Reshaping a minibinder against a restriction endonuclease

Target sequence: MLLYERYLGRPFAAHRDSVSDIVGGVLESAIERILYENGIGYRKMGRAERIPGLDQAPDFVIPDEFNPRVVIEAKVTEDDGRARDKVTRVQHLAALAMEGRSSGQSKFQVVAVIAVRGFKVRREDMKKLLIATRGKVFTLRNLEWLVVNTRVGGFRTR

Starting binder: MSKKDRLINKVADNAEDEDAFPVLVFVLGSLFDKKPTKKARKAVRKARKYLEKRGKDVSGLPKD

Predicted structure:
């Protein structure tokens, strides 16, 4: 408890990266808990892992990396430049999902999970995020609705 | 301007409202679905009532 509070409360530039890593871990753990508790098959991708046709490994893939049907990007930052980069990455995934397809026939659904606090993005970048994900944006406050409001519920393994 | 575009704007305008944003974006995401489940439609109705109770502007939100 005390060590956790010390790390979160420490100021200056080095702490910005450390705080981002901790909050990112909280988001990823919350996603895993929800997927696990609902019996949903998934892979949490490592940084070095790649999926053919995606160019970048998303943070989570449902039901697995061999047949990606839902991808989740868990992005956290208090840095405006980092937020813009993450929106661009989500837009790229959305473009890959639509490659060779008409609207509404995407290869996979793109979901973004962001921090409730500290995710600062310009209004136009937020609109880009909402469009690219078709409104499938979650925070810790609405993450309980992940299963009911996305297609992940179709991939239960029990 | 389409109904979806107006709701997208509304969600973006409330990005820093910690009470409204998670609920507004959930409603937006549900609007994009052609055949939402019965459970999802119930959740949207609860979300609308939640916003109304807190005096948030619900204009432009789906009523079902």
């Amino acid at each position: 408890m005390l060590l956790y509070e010390r790390y979160l409360g420490r100021p200056f530039a080095a702490h910005r990266d450390s705080v981002s890593d901790i909050v990112g871990g909280v988001l990823e753990s919350a996603i895993e808990r929800i997927l696990y508790e609902n019996g949903i098959g998934y892979r949490k991708m490592g940084r070095a892992e790649r999926i053919p046709g995606l160019d970048q490994a998303p943070d989570f893939v449902i039901p697995d990396e061999f047949n990606p049907r839902v991808v989740i990007e868990a992005k956290v930052t208090e840095d405006d430049g980092r937020a813009r980069d993450k929106v661009t990455r989500v837009q790229h995934l959305a473009a890959l999902a639509m490659e060779g397809r008409s609207s509404g026939q995407s290869k996979f659904q793109v979901v973004a999970v962001i921090a409730v606090r500290g995710f600062k993005v310009r209004r136009e970048d937020m609109k880009k995020l909402l469009i690219a994900t078709r409104g499938k944006v979650f925070t810790l406050r609405n993450l309980e609705w992940l299963v009911v409001n996305t297609r992940v519920g179709g991939f239960r393994t029990r | 301007m389409s109904k979806k575009d107006r709701l997208i704007n509304k969600v973006a305008d409330n990005a820093e409202d910690e009470d409204a944003f998670p609920v507004l974006v959930f409603v937006l995401g549900s609007l994009f679905d052609k055949k939402p489940t019965k459970k999802a439609r119930k959740a949207v109705r609860k979300a609308r009532k939640y916003l109304e109770k807190r005096g948030k502007d619900v204009s432009g939100l789906p009523k079902d």

The target is a restriction endonuclease from Candidatus Kentron sp. TC, or possibly one domain of it. The site combines nonpolar residues, including Met126, Leu130, Val137 and Trp145, with positively charged ones such as Arg117, Arg123, Lys127, Lys136 and Arg141. The 64-residue binder meets it mainly with its first two helices and the loop between them. Throughout, residues numbered above 100 are the target's, and the rest are the binder's.

Every structure and binding effect described here is computed, with nothing measured. In each round a script edits the working design, the best so far, and the variant is compared with it.

Round 1. What happens with A12P, A15P and F32M?

Result: Predicted binding is far weaker, and the model finds no reliable placement for the binder. Before the edits, Ala12 in the first helix rests on Met126, Ala15 in the loop grazes it, and Phe32 in the second helix lies against Arg134 and Gly135. Proline cannot donate the backbone hydrogen bond a helix needs, so Pro12 is a plausible culprit, though it is not tested alone.

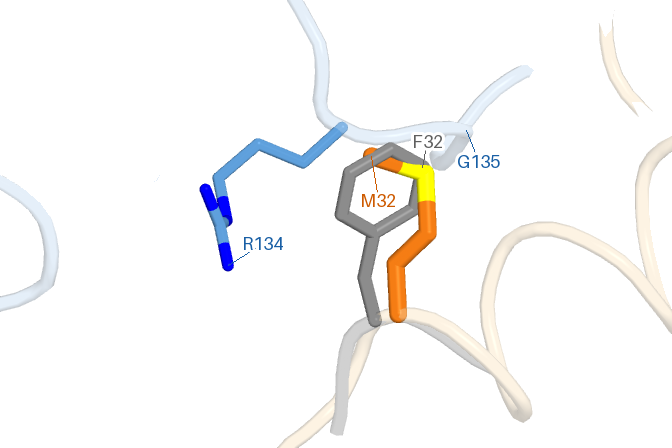
F32M near Arg134 and Gly135, with the variant overlaid on the earlier pose; in all close-ups the old side chain is gray, the new one orange and the target blue. Only one of the repeated predictions is pictured each time, with dashes for its possible hydrogen bonds; the description keeps to bonds found in a majority of the models.

Round 2. How do E16K and F32I fare?

Result: This pair is predicted to bind worse. Loop position 16 has no lasting target contact as glutamate or lysine. Ile32 keeps Arg134 but loses Gly135, and the binder shifts, separating Ala12 from Met126. Isoleucine may cover this patch less well than a flat ring, and the added positive charge may also be unwelcome near so basic a site.

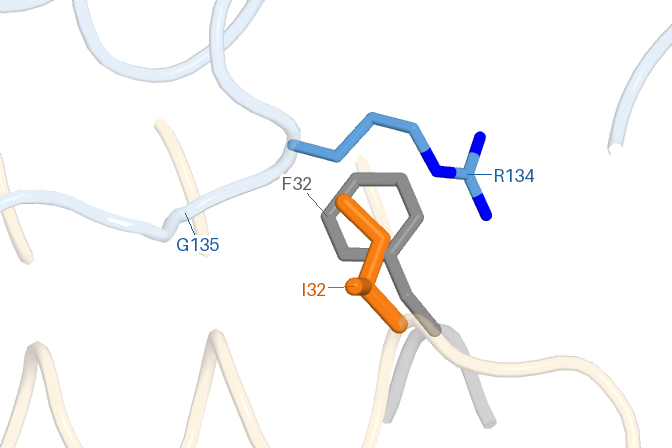
F32I beside Arg134 and Gly135, with the old binder overlaid on the new pose.

Round 3. What do E18R, F21Y and G29A do together?

Result: They are predicted to diminish binding sharply. Glu18 in the loop forms a salt bridge with Arg117, whereas Arg18 loses it and brings a like charge close to Arg141. Phe21 in the second helix sits against Ile114, Met126 and Thr139, but the more polar Tyr21 retains only Met126. Further along, Ala29 lacks glycine's backbone hydrogen bond to Lys136. Any of these losses could contribute.

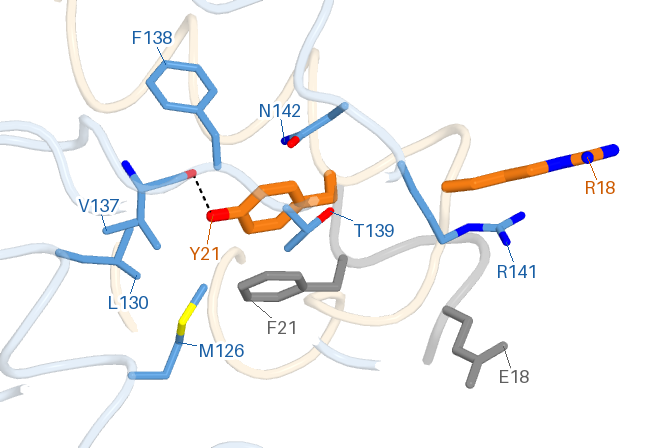
F21Y and E18R with Met126, Thr139, Arg141 and neighboring target residues.

Round 4. Where do A12P and P22K lead?

Result: By the model, the variant is much less likely to bind, and its pose is uncertain. Pro22 normally nestles against Arg141 and Asn142, with a backbone hydrogen bond to the latter. Lysine would put a positive charge by that arginine. Both variants containing Pro12 lack a dependable pose, which adds to the suspicion that it disturbs the first helix.

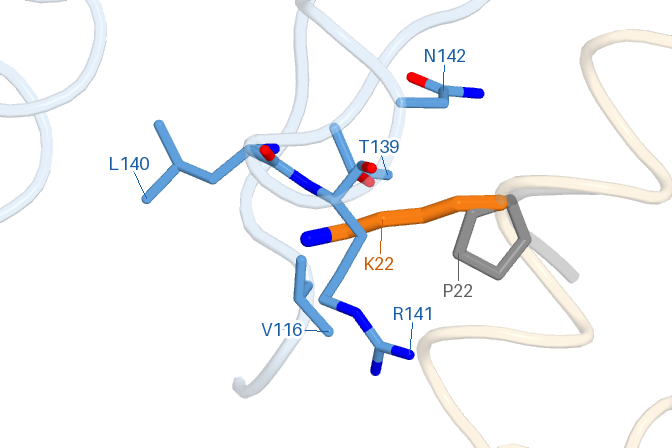
P22K near Arg141 and Asn142, with the variant overlaid on the earlier pose.

Round 5. What comes of N9Y, L28M and A40I?

Result: The variant is inferior by the score. Tyr9 trades asparagine's hydrogen bond to Lys127 for one to Glu124, and lies along Arg123 and Lys127. In the third helix, Ile40 reaches Asn149. However, Met28 keeps only Leu130 of leucine's partners, losing Gly135, and Phe21 leaves Ile114. The new contacts apparently do not make up for the looser seating of the second helix.

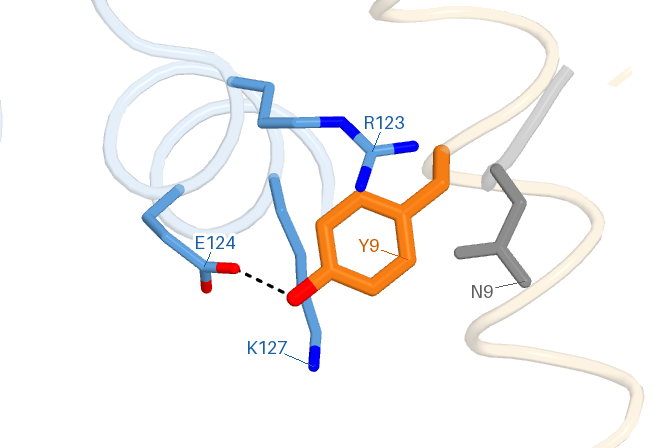
N9Y alongside Arg123, Glu124 and Lys127.

Round 6. How does the binder respond to N9D and F32W?

Result: Predicted binding is about the same, so the working design stays. Asp9 replaces a hydrogen bond with salt bridges to Arg123 and Lys127, and the larger Trp32 ring extends to Leu130 and Ile131, while Ile8 slips off Leu130. Both edits look chemically well matched, and the contacts do not explain why no gain follows.

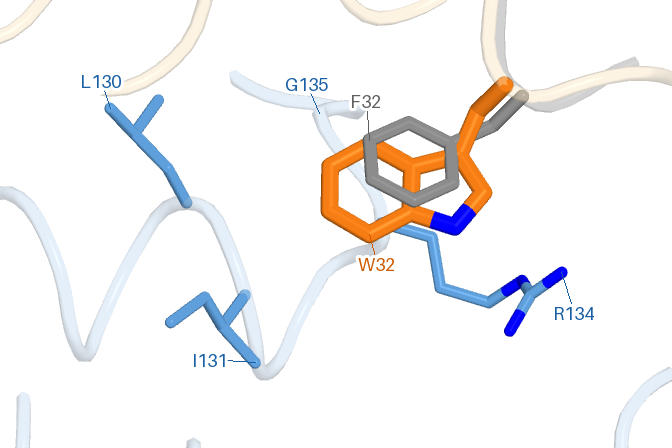
F32W with Leu130, Ile131, Arg134 and Gly135.

Round 7. What about F26W, G29E and K39F?

Result: The model predicts much worse binding and cannot settle on a pose. In the working design, Phe26 lies against Trp145 and Asn149, Gly29 bonds to Lys136 through its backbone, and Lys39 in the third helix leans on Val148. Each replacement is larger, so crowding is a reasonable guess, especially where glycine lets the helix approach the target closely.

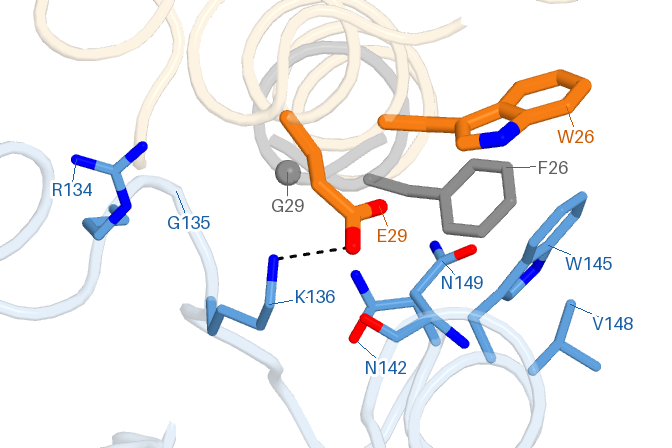
G29E and F26W with target residues including Lys136, Trp145 and Asn149.

Round 8. What is the effect of N9L, L28V and K39I?

Result: Predicted binding is weaker. Leu9 touches Arg123, but its side chain cannot hydrogen bond to Lys127. The shorter Val28 gives up both Leu130 and Gly135, while Ile39 preserves the Val148 contact. The binder shifts, and Val11 also leaves Leu130. Along with round 5, this suggests that leucine's length and shape suit position 28, although position 9 changes both times.

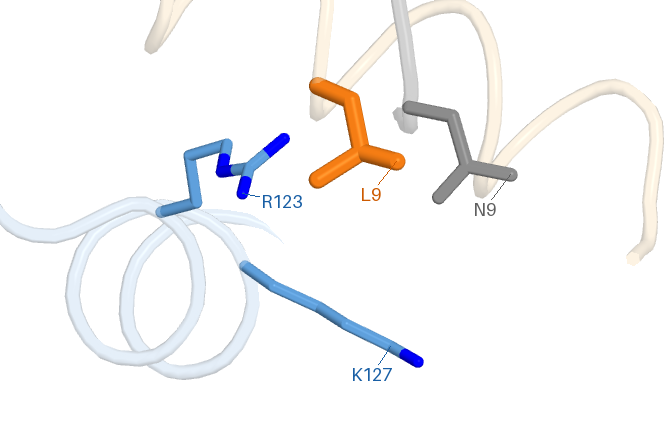
N9L next to Arg123 and Lys127.

Round 9. What follows from K39Q and Y50I, both in the third helix?

Result: Predicted binding is stronger, and both edits enter the working design. Gln39 only brushes Val148, and Ile50 loses tyrosine's faint touch on Arg141. The gains appear elsewhere: Ala15 settles on Met126, Phe21 reaches Val137 and Val25 meets Gly135, although Ile8 leaves Leu130 and Phe26 loses its backbone bond to Asn149. Removing a positive charge or slightly repositioning the helices might help, but the edited residues' own contacts do not account for the improvement.

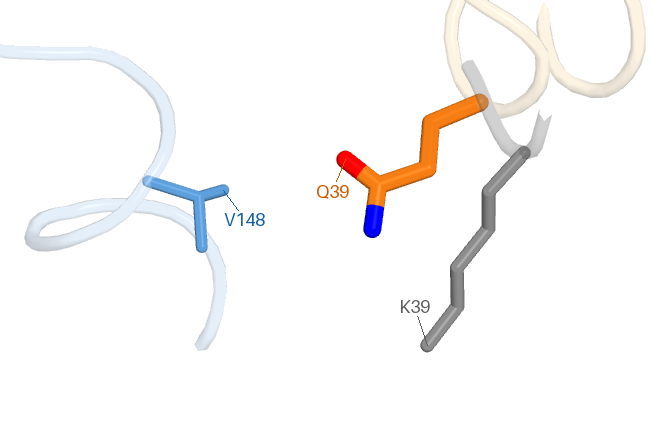
K39Q near Val148, with the old binder overlaid on the new pose.

Round 10. How do D13N and G29A compare with the working design?

Result: They are predicted to diminish binding. In the first helix, neutral Asn13 makes a hydrogen bond to Arg123 where aspartate has a salt bridge. Ala29 presses on Gly135 and loses the backbone bond to Lys136, while Phe21 parts from Ile114 and Val137. Weaker charge pairing could be responsible, as could a methyl group nudging the second helix away.

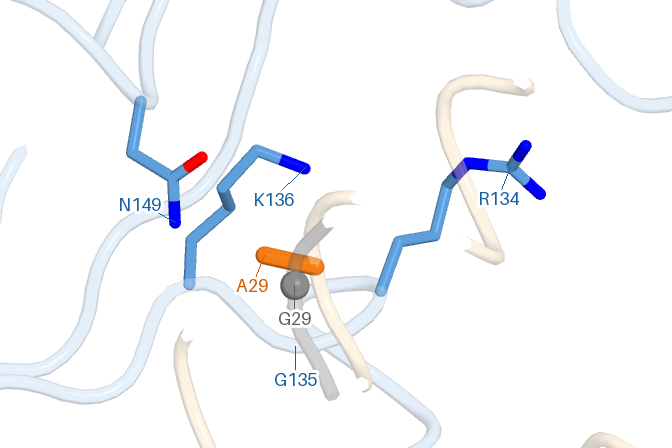
G29A beside Arg134, Gly135 and Lys136.

Round 11. What happens with V25T and K53E?

Result: Predicted binding is essentially unchanged, and neither edit is kept. Val25, in the middle of the second helix, sits on Gly135 and Val137. Threonine is similar in size but carries a hydroxyl, and here it merely skims those residues, Leu130 and Asn142. Position 53 in the third helix has no persistent target contact with either charge.

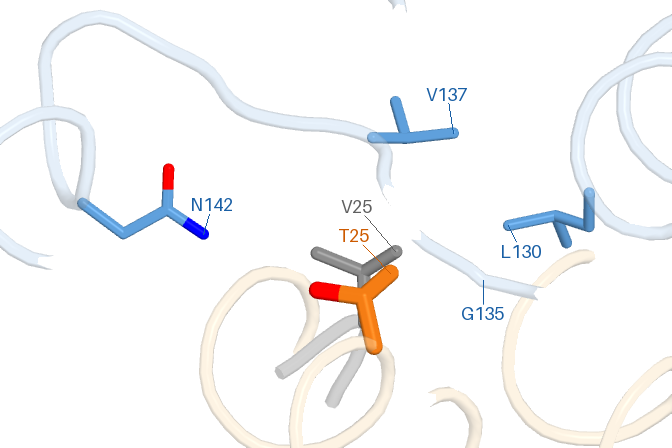
V25T among Leu130, Gly135, Val137 and Asn142.

Round 12. How do D13E and F21A turn out?

Result: The variant is less likely to bind, by the model. Glu13 keeps the negative charge, yet the longer side chain loses the salt bridge to Arg123. Ala21 abandons all the ring's partners, Ile114, Met126, Val137 and Thr139, and touches Phe119 instead. Ala12 and Ala15 also come off Met126. Lost nonpolar packing and a poorer fit to the arginine are both credible causes.

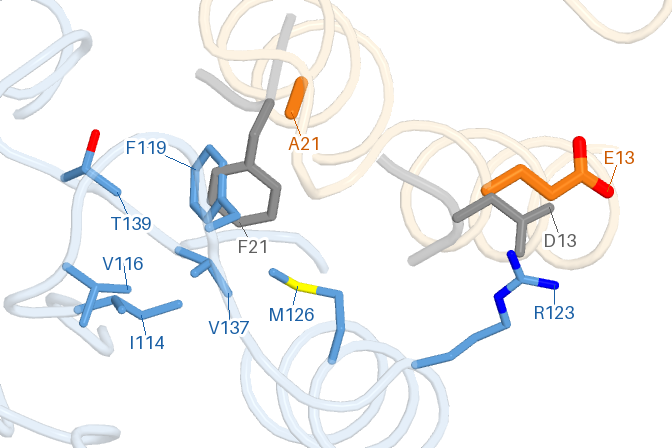
F21A and D13E with target residues including Ile114, Arg123, Met126 and Val137.

Round 13. What do G29E and F32Q bring?

Result: Predicted binding is far weaker, with no trustworthy pose. Gln32 replaces the ring resting on Arg134 with a flexible polar chain. Glu29 might seem a natural partner for Lys136, but, as in round 7, a variant carrying it cannot be placed. Together with the alanine variants, this suggests little room for a side chain at 29, though no round isolates that position.

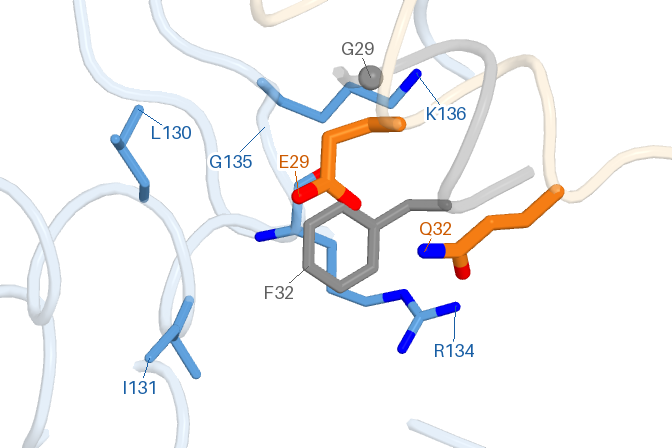
F32Q and G29E near Arg134, Gly135 and Lys136, with the variant overlaid on the earlier pose.

Round 14. Where do F26K and Q39K take the design?

Result: This variant is predicted to bind worse. Lys26 hydrogen bonds to Asn149 but gives up phenylalanine's packing on Trp145. The restored Lys39 finds no stable partner, and Pro22 loses its Arg141 contact and its bond to Asn142. Uncovering the tryptophan and adding positive charge could each be costly.

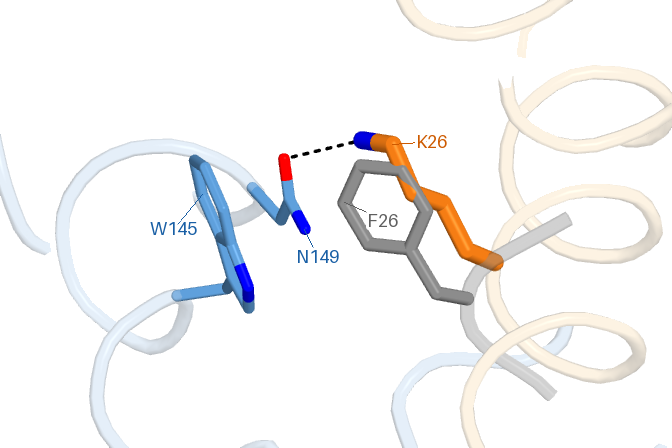
F26K with Trp145 and Asn149.

Round 15. What comes of V23Y, V25T and F26L, all in the second helix?

Result: The trio is predicted to boost binding and joins the working design. Thr25 now hydrogen bonds to Asn142 and the backbone of Val137, while still packing on that valine. Leu26 keeps Trp145 and exchanges Asn149 for Asn142, and Gln39 gains contact with Trp145. Tyr23 loses valine's slight touch on Trp145 and has no steady partner. Since V25T brings no gain in round 11, its value may depend on its neighbors: perhaps the smaller leucine lets the hydroxyl reach its partners.

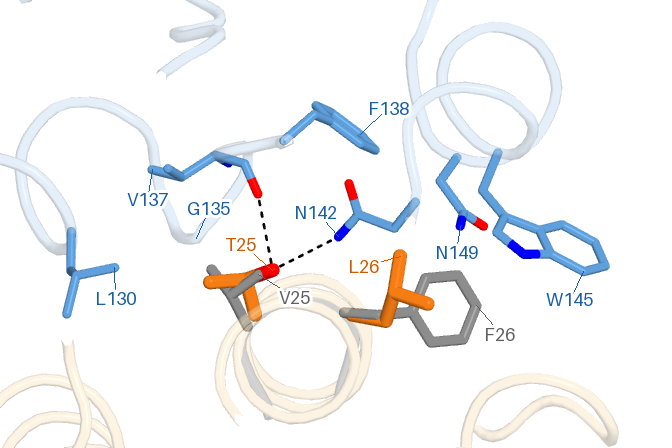
V25T and F26L with target residues including Val137, Asn142 and Trp145.

Round 16. How do I8L, E16L and F32V fare?

Result: By the score the variant is far inferior, and it is set aside. Leu8 in the first helix adds Leu130 and Ile131 to isoleucine's Lys127 contact, but Leu16 only grazes the target around Val116. Val32 keeps the backbone bond and packing at Arg134 yet loses Gly135. The salt bridge from Glu18 to Arg117 and the contact of Ala12 with Met126 also disappear. This echoes round 2, where removing Glu16 and the ring at 32 likewise accompanies poorer predicted binding.

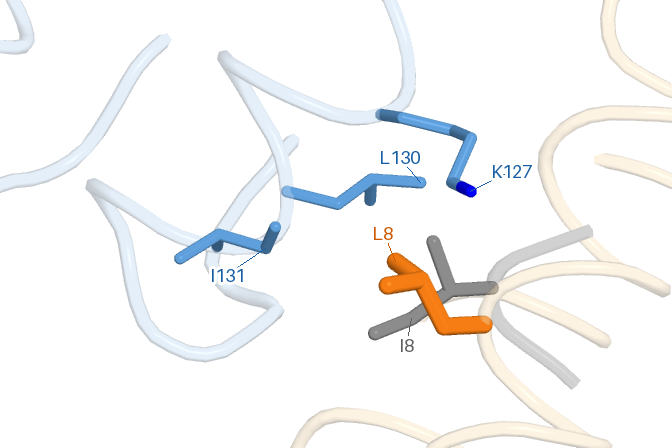
I8L beside Lys127, Leu130 and Ile131.

The best design overall comes from round 15 and carries V23Y, V25T, F26L, K39Q and Y50I. It is predicted to bind far better than the starting binder, with a confidently modelled interface.

Final binder: MSKKDRLINKVADNAEDEDAFPYLTLVLGSLFDKKPTKQARKAVRKARKILEKRGKDVSGLPKD

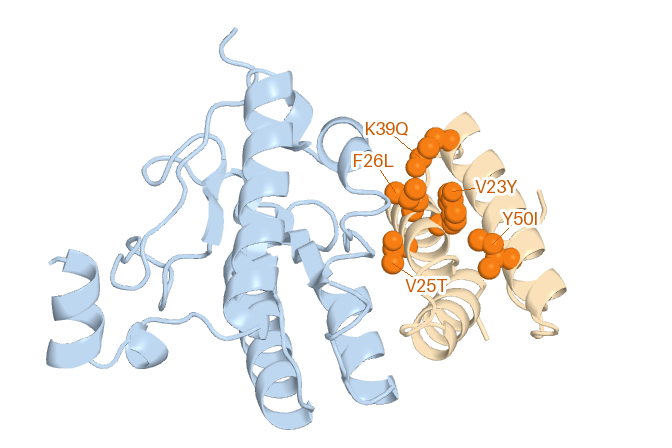
The final complex, with the target pale blue, the binder pale orange and side chains that differ from the start as orange spheres.

What does this target want from a binder? Because the edits come in groups, the lessons for individual positions are inferences. The predictions favor a nonpolar core, with Phe21 against Ile114, Val116, Met126, Val137 and Thr139, small alanines at 12 and 15 on Met126, and Val11 and Leu28 on Leu130. They favor an aromatic ring at 32 over Arg134 and Gly135, and glycine at 29. Toward Asn142 and Trp145, the preferred combination is Pro22, a hydrogen-bonding Thr25 and a nonpolar Leu26, with neutral Gln39 touching Trp145 and bonding to Asn149.

Around that core, the predictions favor acidic residues facing the target's positive charges: Asp13 with Arg123, Glu18 with Arg117, Asp19 with Arg141 and Asp33 with Lys136. Position 9 suits asparagine or aspartate near Lys127. They argue against proline within the first helix, new positive charges at the interface, any side chain at 29, and giving up the rings at 21 and 32.